# Reading a nanobody interface with a DUF2867 domain-containing protein

Target, a DUF2867 domain-containing protein: MSMPLFHRKPETARRVPGRDGSRAGGGVEAVVGAHRIPEPFRALSALPALHYADHFTLNTETAATPERWARAMFGDLPSPAERFIWRGLLGLRLSRGRSPDTVAGWRIAARGEDWIRLAAVSPLLAGELIVRSPRGQVSLSTFLHYRSGFGRTIWTPLSAVHRRLTPGLLRDAEAHVFENTP

Starting nanobody: QVQLQESGGGLVQPGSSLRLSCAASGFTFSDYEMHWVRQAPGKGPEWVSIITFDGDAKNYATSVKGRFSISRDNPSKTLYLQMNSLRPEDSAVYYCARANFELSDDFFTDKLDYRGQGTQVTVSS

Predicted complex (target, then binder):
């Protein structure tokens, strides 16, 4: 039985107003809510249905492949904090060691011309990190499918922290990519 | 033993509505994601809709989005499909199905591990 994995109608994107007055040029714009994610970004998901979604975009003149952006955001290996949250609290199955097939322990599940999809699963939830880097911008989408109510309970408070930290994550990644551009 | 029993199909005119039901037994219904699938004569199965274990997230095939609505009532172990604005191309046998992720998979793959006998929906002018 074949199953179309994720047919969703486009939703009008609604930006969450940036709360910081960042003067670094290019505030990070956010969309929060599974029903609010525009279809081009949602169509990149392999999850059967989304419980949680957010999408953060930074306008940038810095150019790099989606994979290079993803590695600038998360590293080749998960940090101790990432291991605690992802592996410890969420139970995600992360690959060990550095690999061309992983980013920070997340499996590279798919690639396109200007995007990369990272995936990890646990008994509590299934998660995707999707990085897009079309000309003039970079974005990070975080999509989750809860497999139990406990997964929702654990992620809900962590999601607030995640959303607060993500703009800085993108700006730090931009600085890293810029400094290491040949 | 897992059992799924569909009901609520029938012969209707285009533009009509029908509500399908699926009674589940033999497993903990509230632990499982549920699907609707349909099969028209001479065609392969077509996925229609999914609802998560808690009912909080849903998805639909493009061909039915906006017209069909999936729901569940976990206390009564019943899955529903509300079908509005029915069209002749919606004619098919409709099945509810239980899905499961395989524990060893690194990918988000839903496999149907059980489905019922189906209920016939016929939409004719």
């Amino acid at each position: 039985m074949s199953m179309p994995l994720f047919h969703r109608k486009p939703e009008t994107a609604r930006r969450v107003p940036g709360r910081d007055g960042s003067r670094a040029g290019g505030g990070v714009e956010a969309v929060v809510g599974a029903h609010r994610i525009p279809e081009p970004f949602r169509a990149l998901s392999a999850l059967p249905a989304l419980h949680y979604a957010d999408h953060f975009t930074l306008n940038t003149e810095t150019a790099a492949t989606p994979e290079r952006w993803a590695r600038a955001m998360f590293g080749d290996l998960p940090s101790p904090a990432e291991r605690f949250i992802w592996r410890g609290l969420l139970g995600l199955r992360l690959s060990r060691g550095r690999s061309p097939d992983t980013v920070a322990g997340w499996r590279i599940a798919a690639r396109g011309e200007d995007w990369i999809r990272l995936a990890a699963v646990s008994p509590l939830l299934a998660g995707e990190l999707i990085v897009r880097s079309p000309r003039g911008q970079v974005s990070l989408s975080t999509f989750l499918h809860y497999r139990s109510g406990f997964g929702r309970t654990i992620w809900t408070p962590l999601s607030a922290v995640h959303r607060r930290l993500t703009p800085g994550l993108l700006r730090d990644a931009e600085a890293h990519v810029f400094e290491n551009t040949p | 033993q897992v059992q799924l029993q569909e009901s609520g199909g029938g012969l209707v005119q285009p533009g009509s509505s029908l509500r399908l039901s699926c009674a589940a037994s033999g497993f903990t219904f509230s632990d499982y994601e549920m699907h609707w699938v349909r099969q028209a004569p001479g065609k392969g199965p077509e996925w229609v809709s999914i609802i998560t274990f808690d009912g909080d997230a849903k998805n639909y095939a493009t061909s039915v989005k906006g017209r069909f609505s999936i729901s569940r009532d976990n206390p009564s172990k019943t899955l529903y499909l509300q079908m509005n604005s029915l069209r002749p191309e919606d004619s098919a046998v409709y099945y509810c199905a239980r899905a499961n992720f395989e524990l060893s998979d690194d990918f988000f793959t839903d496999k149907l591990d059980y489905r019922g006998q189906g209920t016939q929906v016929t939409v004719s002018s």

The target site includes a loop bearing Pro48 and Ala49, nearby His51, a hydrophobic patch around Val121, and the stretch from His145 to Arg152. All mutations lie in the nanobody's binding loops, CDR1 to CDR3, numbered sequentially along the chain. Every structure and outcome here comes from computation, not measurement. Each mutant is built on and compared with the baseline, the best design so far.

## Phenylalanine 53 to leucine

Problem: In CDR2, Phe53 lies against target residues Tyr146 through Gly149. How does leucine fare?

Solution: The mutation is predicted to be damaging. No reliable pose emerges, but leucine may cover this stretch less well than a flat ring.

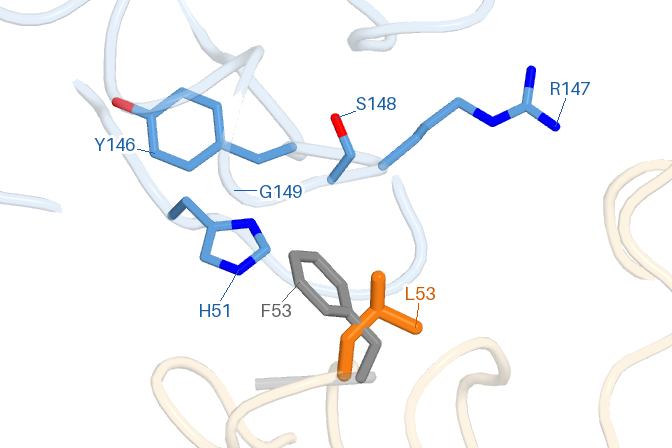
Phenylalanine 53 (gray) to leucine (orange), overlaid on the baseline pose, with target His51 and Tyr146 through Gly149 in blue. The close-ups each come from a single predicted structure, whose polar contacts are dashed; the text counts only contacts that most of the models share.

## Aspartate 106 to serine

Problem: Asp106 in CDR3 forms a salt bridge with target Arg107. What does serine do?

Solution: Serine is predicted to be damaging. Its placement is uncertain, though losing the charge pair may be costly in this baseline.

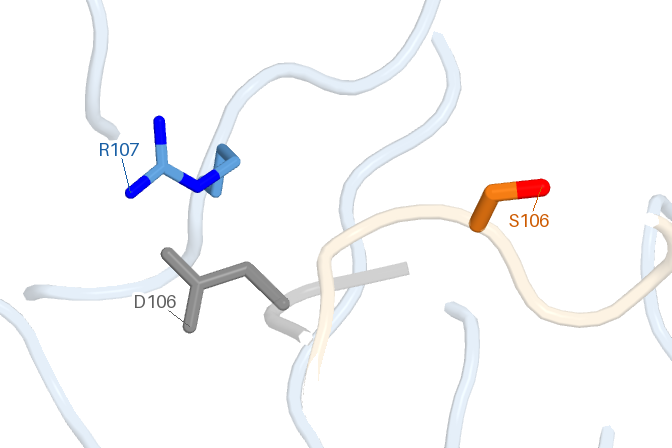
Aspartate 106 to serine, overlaid on the baseline pose beside target Arg107.

## Phenylalanine 108 to leucine, aspartate 110 to tyrosine

Problem: In CDR3, Phe108 contacts target Leu47, Ala120, Val121 and Ala126, while Asp110 grazes target Pro48. What if both change?

Solution: The pair is predicted to be damaging. There is no dependable pose. Leucine may fill the hydrophobic patch poorly, but neither mutation is isolated.

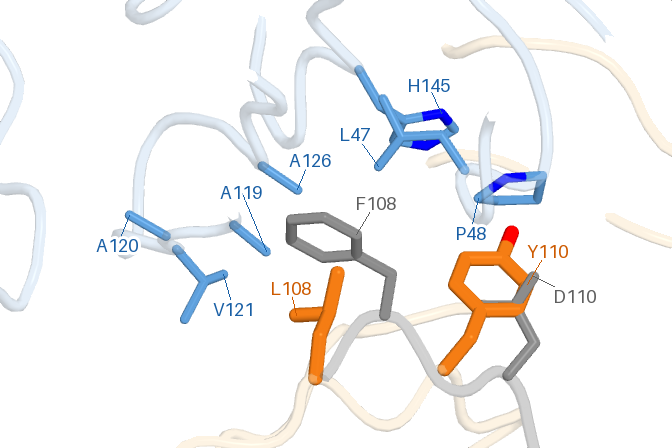
Phenylalanine 108 to leucine and aspartate 110 to tyrosine, near target Leu47, Pro48 and Val121.

## Aspartate 56 to glutamate, phenylalanine 101 to tryptophan, aspartate 110 to tyrosine

Problem: Asp56 in CDR2 makes a salt bridge to target Arg152. In CDR3, Phe101 meets target Pro48 and Arg147, and Asp110 skims that proline. How does this mutant compare?

Solution: Predicted to be advantageous, it becomes the baseline. Glu56 loses the salt bridge, Trp101 adds target His145, Tyr110 rests on target Pro48, and binder Leu103 reaches target Val121. The extra packing may outweigh the lost charge pair.

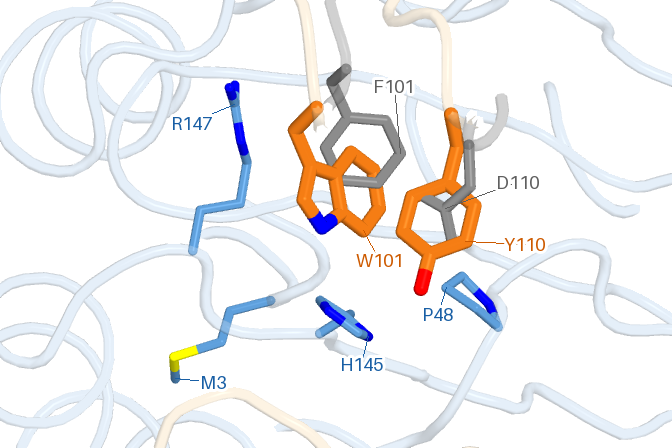
Phenylalanine 101 to tryptophan and aspartate 110 to tyrosine, with target Pro48, His145 and Arg147.

## Tryptophan 101 to glutamine

Problem: Trp101 leans on target Pro48, His145 and Arg147. What follows from a polar replacement?

Solution: Glutamine is predicted to be tolerated, and the baseline stays. Gln101 hydrogen-bonds to target Arg147 through backbone and side chain, and binder Phe108 also meets that arginine, perhaps compensating for the missing ring.

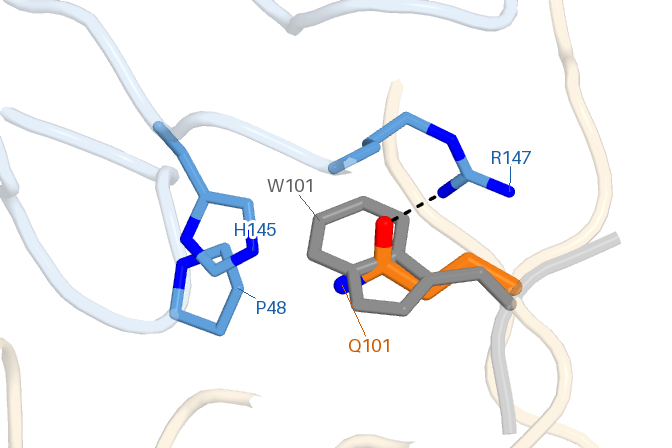
Tryptophan 101 to glutamine, beside target Pro48, His145 and Arg147.

## Phenylalanine 53 to threonine, aspartate 105 to tyrosine, tyrosine 110 to phenylalanine

Problem: Phe53 contacts target Arg147 and Ser148, Asp105 in CDR3 brushes target Arg93, and Tyr110 covers target Pro48. What is the combined effect?

Solution: This mutant is predicted to be severely damaging. It cannot be placed reliably. Losing the Phe53 ring is a plausible cause, given the leucine result, though the other mutations may contribute.

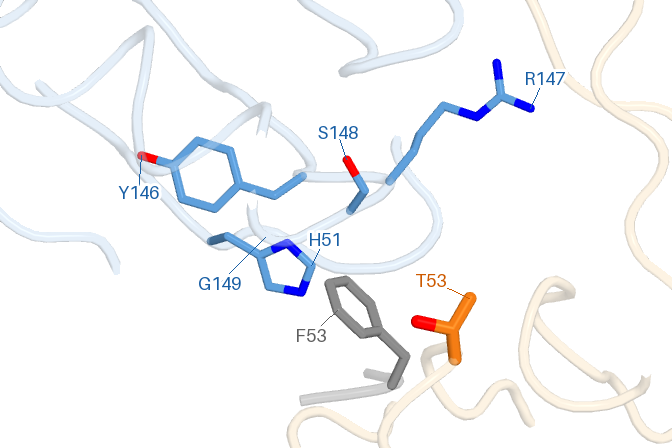
Phenylalanine 53 to threonine, with target His51 and Tyr146 through Gly149.

## Tryptophan 101 to phenylalanine

Problem: Trp101 touches target Pro48, His145 and Arg147. What happens when the original ring returns?

Solution: The reversal is predicted to be neutral, so tryptophan stays. Phe101 sits against target Ala126 and Arg147. The earlier triple mutant's gain therefore probably owed little to tryptophan.

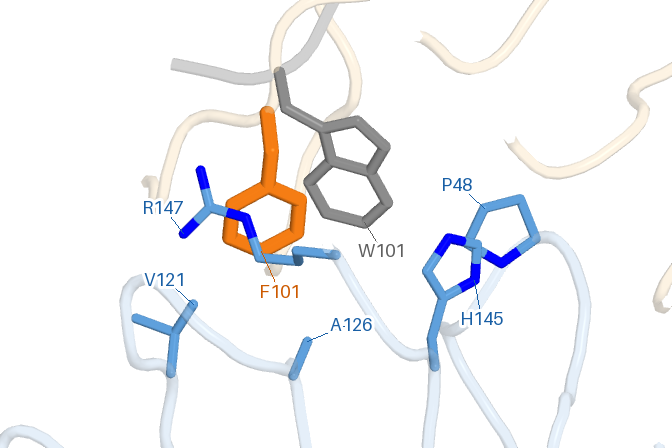
Tryptophan 101 to phenylalanine, among target Pro48, Ala126, His145 and Arg147.

## Glutamate 33 to aspartate, aspartate 106 to asparagine

Problem: Glu33 in CDR1 hydrogen-bonds to target His145, while Asp106 now only grazes target Val121. What comes of shortening one and neutralizing the other?

Solution: Together they are predicted to be highly advantageous, and both enter the baseline. The pose shifts, with Asp33 keeping the hydrogen bond and Asn106 lightly touching target Arg93. Binder Phe108 gains target Arg93 and Arg147, while binder Leu103 leaves target Val121. The nanobody may sit better overall, but neither mutation can take sole credit.

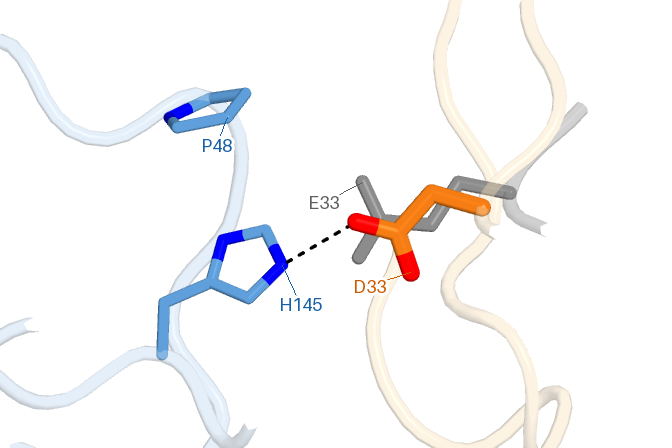
Glutamate 33 to aspartate, with target Pro48 and His145.

## Threonine 52 to tyrosine, asparagine 59 to methionine, tyrosine 110 to leucine

Problem: In CDR2, Thr52 hydrogen-bonds to target His51, and Asn59 to the backbone of target Pro48. Tyr110 rests on that proline. How do the replacements fare?

Solution: They are predicted to be very damaging. No trustworthy pose results. Tyrosine might crowd target His51, and methionine lacks asparagine's hydrogen-bonding amide, but the effects cannot be separated.

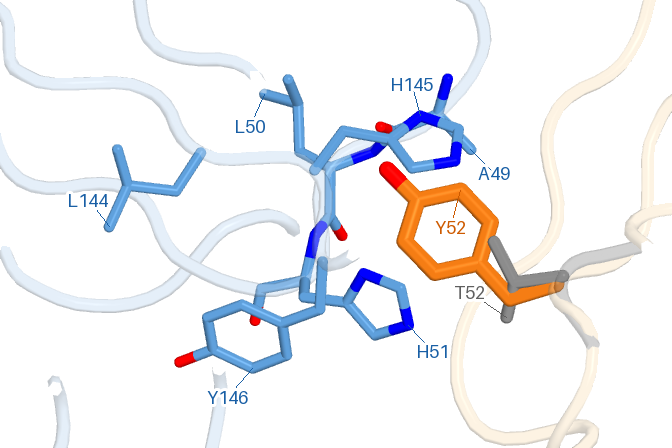
Threonine 52 to tyrosine, overlaid on the baseline pose near target Ala49, His51 and His145.

## Phenylalanine 53 to leucine, aspartate 54 to tyrosine, tyrosine 110 to phenylalanine

Problem: Phe53 spans target Tyr146 through Gly149, and Tyr110 meets target Pro48. Asp54 in CDR2 hydrogen-bonds to target His51 and pairs with target Arg152. What does changing all three do?

Solution: A strongly damaging effect is predicted. The pose is unresolved, but Leu53 was unfavorable alone, and removing the Asp54 salt bridge may compound the loss.

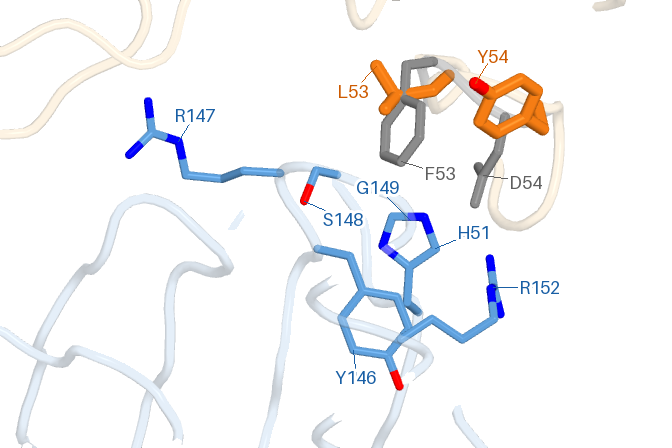
Phenylalanine 53 to leucine and aspartate 54 to tyrosine, overlaid on the baseline pose by target His51, Tyr146 and Arg152.

## Phenylalanine 53 to glutamine

Problem: Phe53 lines target Tyr146 through Gly149. How does a flexible amide compare?

Solution: Glutamine is predicted to be damaging. It makes only glancing contact with target His51 and Tyr146 through Ser148, suggesting again that this surface suits a broad ring.

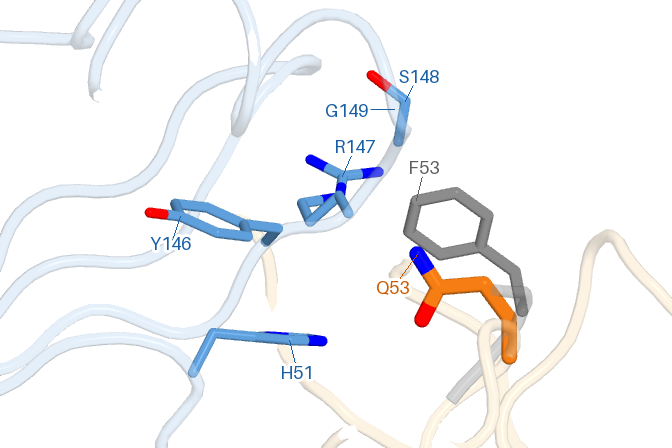
Phenylalanine 53 to glutamine, beside target His51 and Tyr146 through Gly149.

## Lysine 58 to threonine

Problem: Lys58 in CDR2 just reaches target Ala49. What does threonine change?

Solution: The mutation is predicted to be advantageous and is carried forward. Thr58 touches target Ala49 just as lightly, and binder Phe107 loses contact with target Arg107. These contacts do not explain the gain.

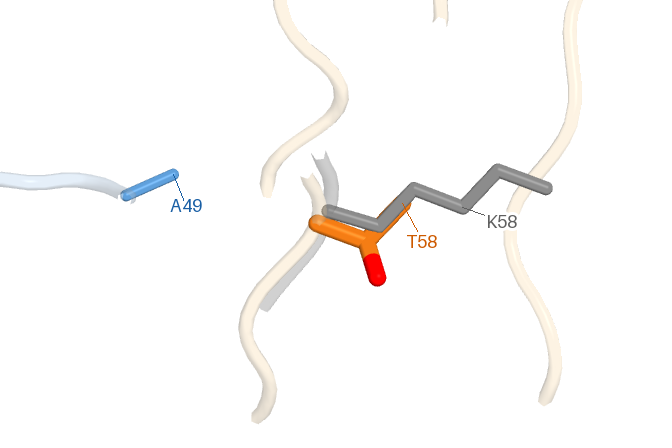
Lysine 58 to threonine, near target Ala49.

## Asparagine 59 to threonine

Problem: Asn59 hydrogen-bonds to the backbone of target Pro48. What if a hydroxyl replaces its amide?

Solution: Here threonine is predicted to be damaging. It keeps that bond and adds another to target Arg42, so the contacts leave the loss unexplained.

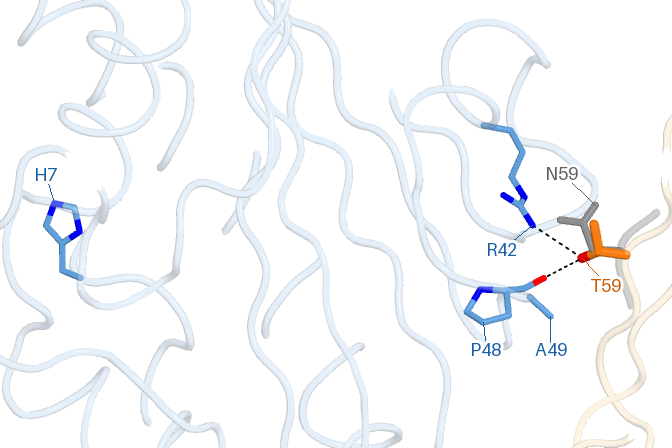
Asparagine 59 to threonine, with target Arg42, Pro48 and Ala49.

## Threonine 52 to serine

Problem: Thr52 presses against target His51 and hydrogen-bonds to it. What does removing its methyl group do?

Solution: Serine is predicted to be advantageous and joins the baseline. The hydrogen bond survives, and binder Ala57 now meets target Ala49. The smaller side chain may let CDR2 settle closer.

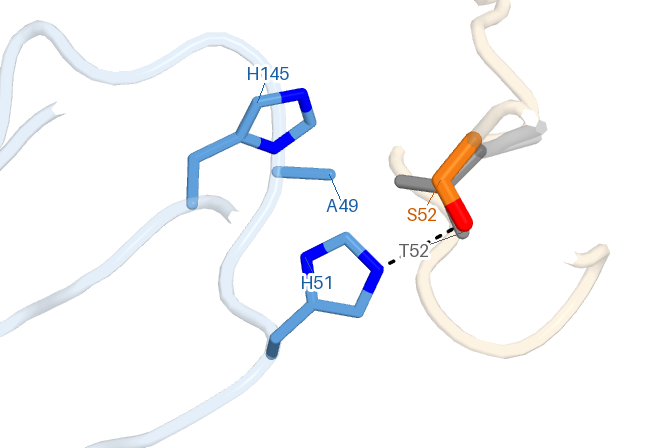
Threonine 52 to serine, beside target Ala49, His51 and His145.

## Phenylalanine 108 to tyrosine

Problem: Phe108 nestles among target Arg93, Val121, Ser122, Pro123 and Arg147. How does an added hydroxyl fare?

Solution: It is predicted to be tolerated, leaving the baseline unchanged. Tyr108 retains all those contacts except target Pro123, so the shared ring probably does the work.

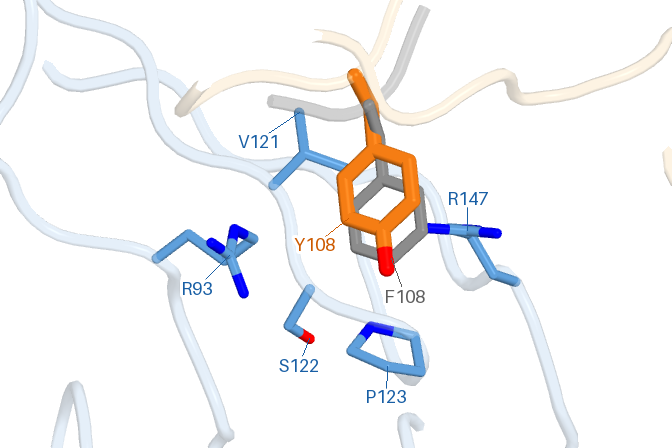
Phenylalanine 108 to tyrosine, among target Arg93, Val121 through Pro123, and Arg147.

## The resulting design and the target's preferences

The best design: QVQLQESGGGLVQPGSSLRLSCAASGFTFSDYDMHWVRQAPGKGPEWVSIISFDGEATNYATSVKGRFSISRDNPSKTLYLQMNSLRPEDSAVYYCARANWELSDNFFTYKLDYRGQGTQVTVSS

It carries Asp33, Ser52, Glu56, Thr58, Trp101, Asn106 and Tyr110, a combination predicted to be highly advantageous over the start, with a confidently modelled interface.

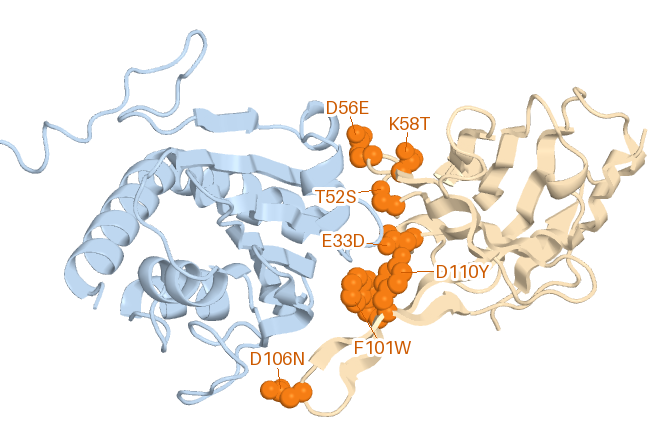
The final complex, with the target pale blue, the binder pale orange and the mutated side chains as orange spheres.

The predictions favor short polar side chains at the target's histidines: binder Asp33 for target His145, and binder Ser52 and Asp54 for target His51, with Asp54 also pairing with target Arg152. They favor aromatic rings at binder position 53, along target Tyr146 through Gly149, and at 108, around target Val121. Binder Asn59 and Tyr110 hold target Pro48, and binder Asn106 hydrogen-bonds to target Arg93. In the binder, position 58 prefers threonine to lysine, while 101 accepts tryptophan, phenylalanine or glutamine.

The predictions disfavor losing the binder's ring at 53, threonine at 59 and, in the starting design, serine at 106. Bulky residues at 52 or 54 and leucine at 108 also look risky, though that evidence comes only from combined mutations.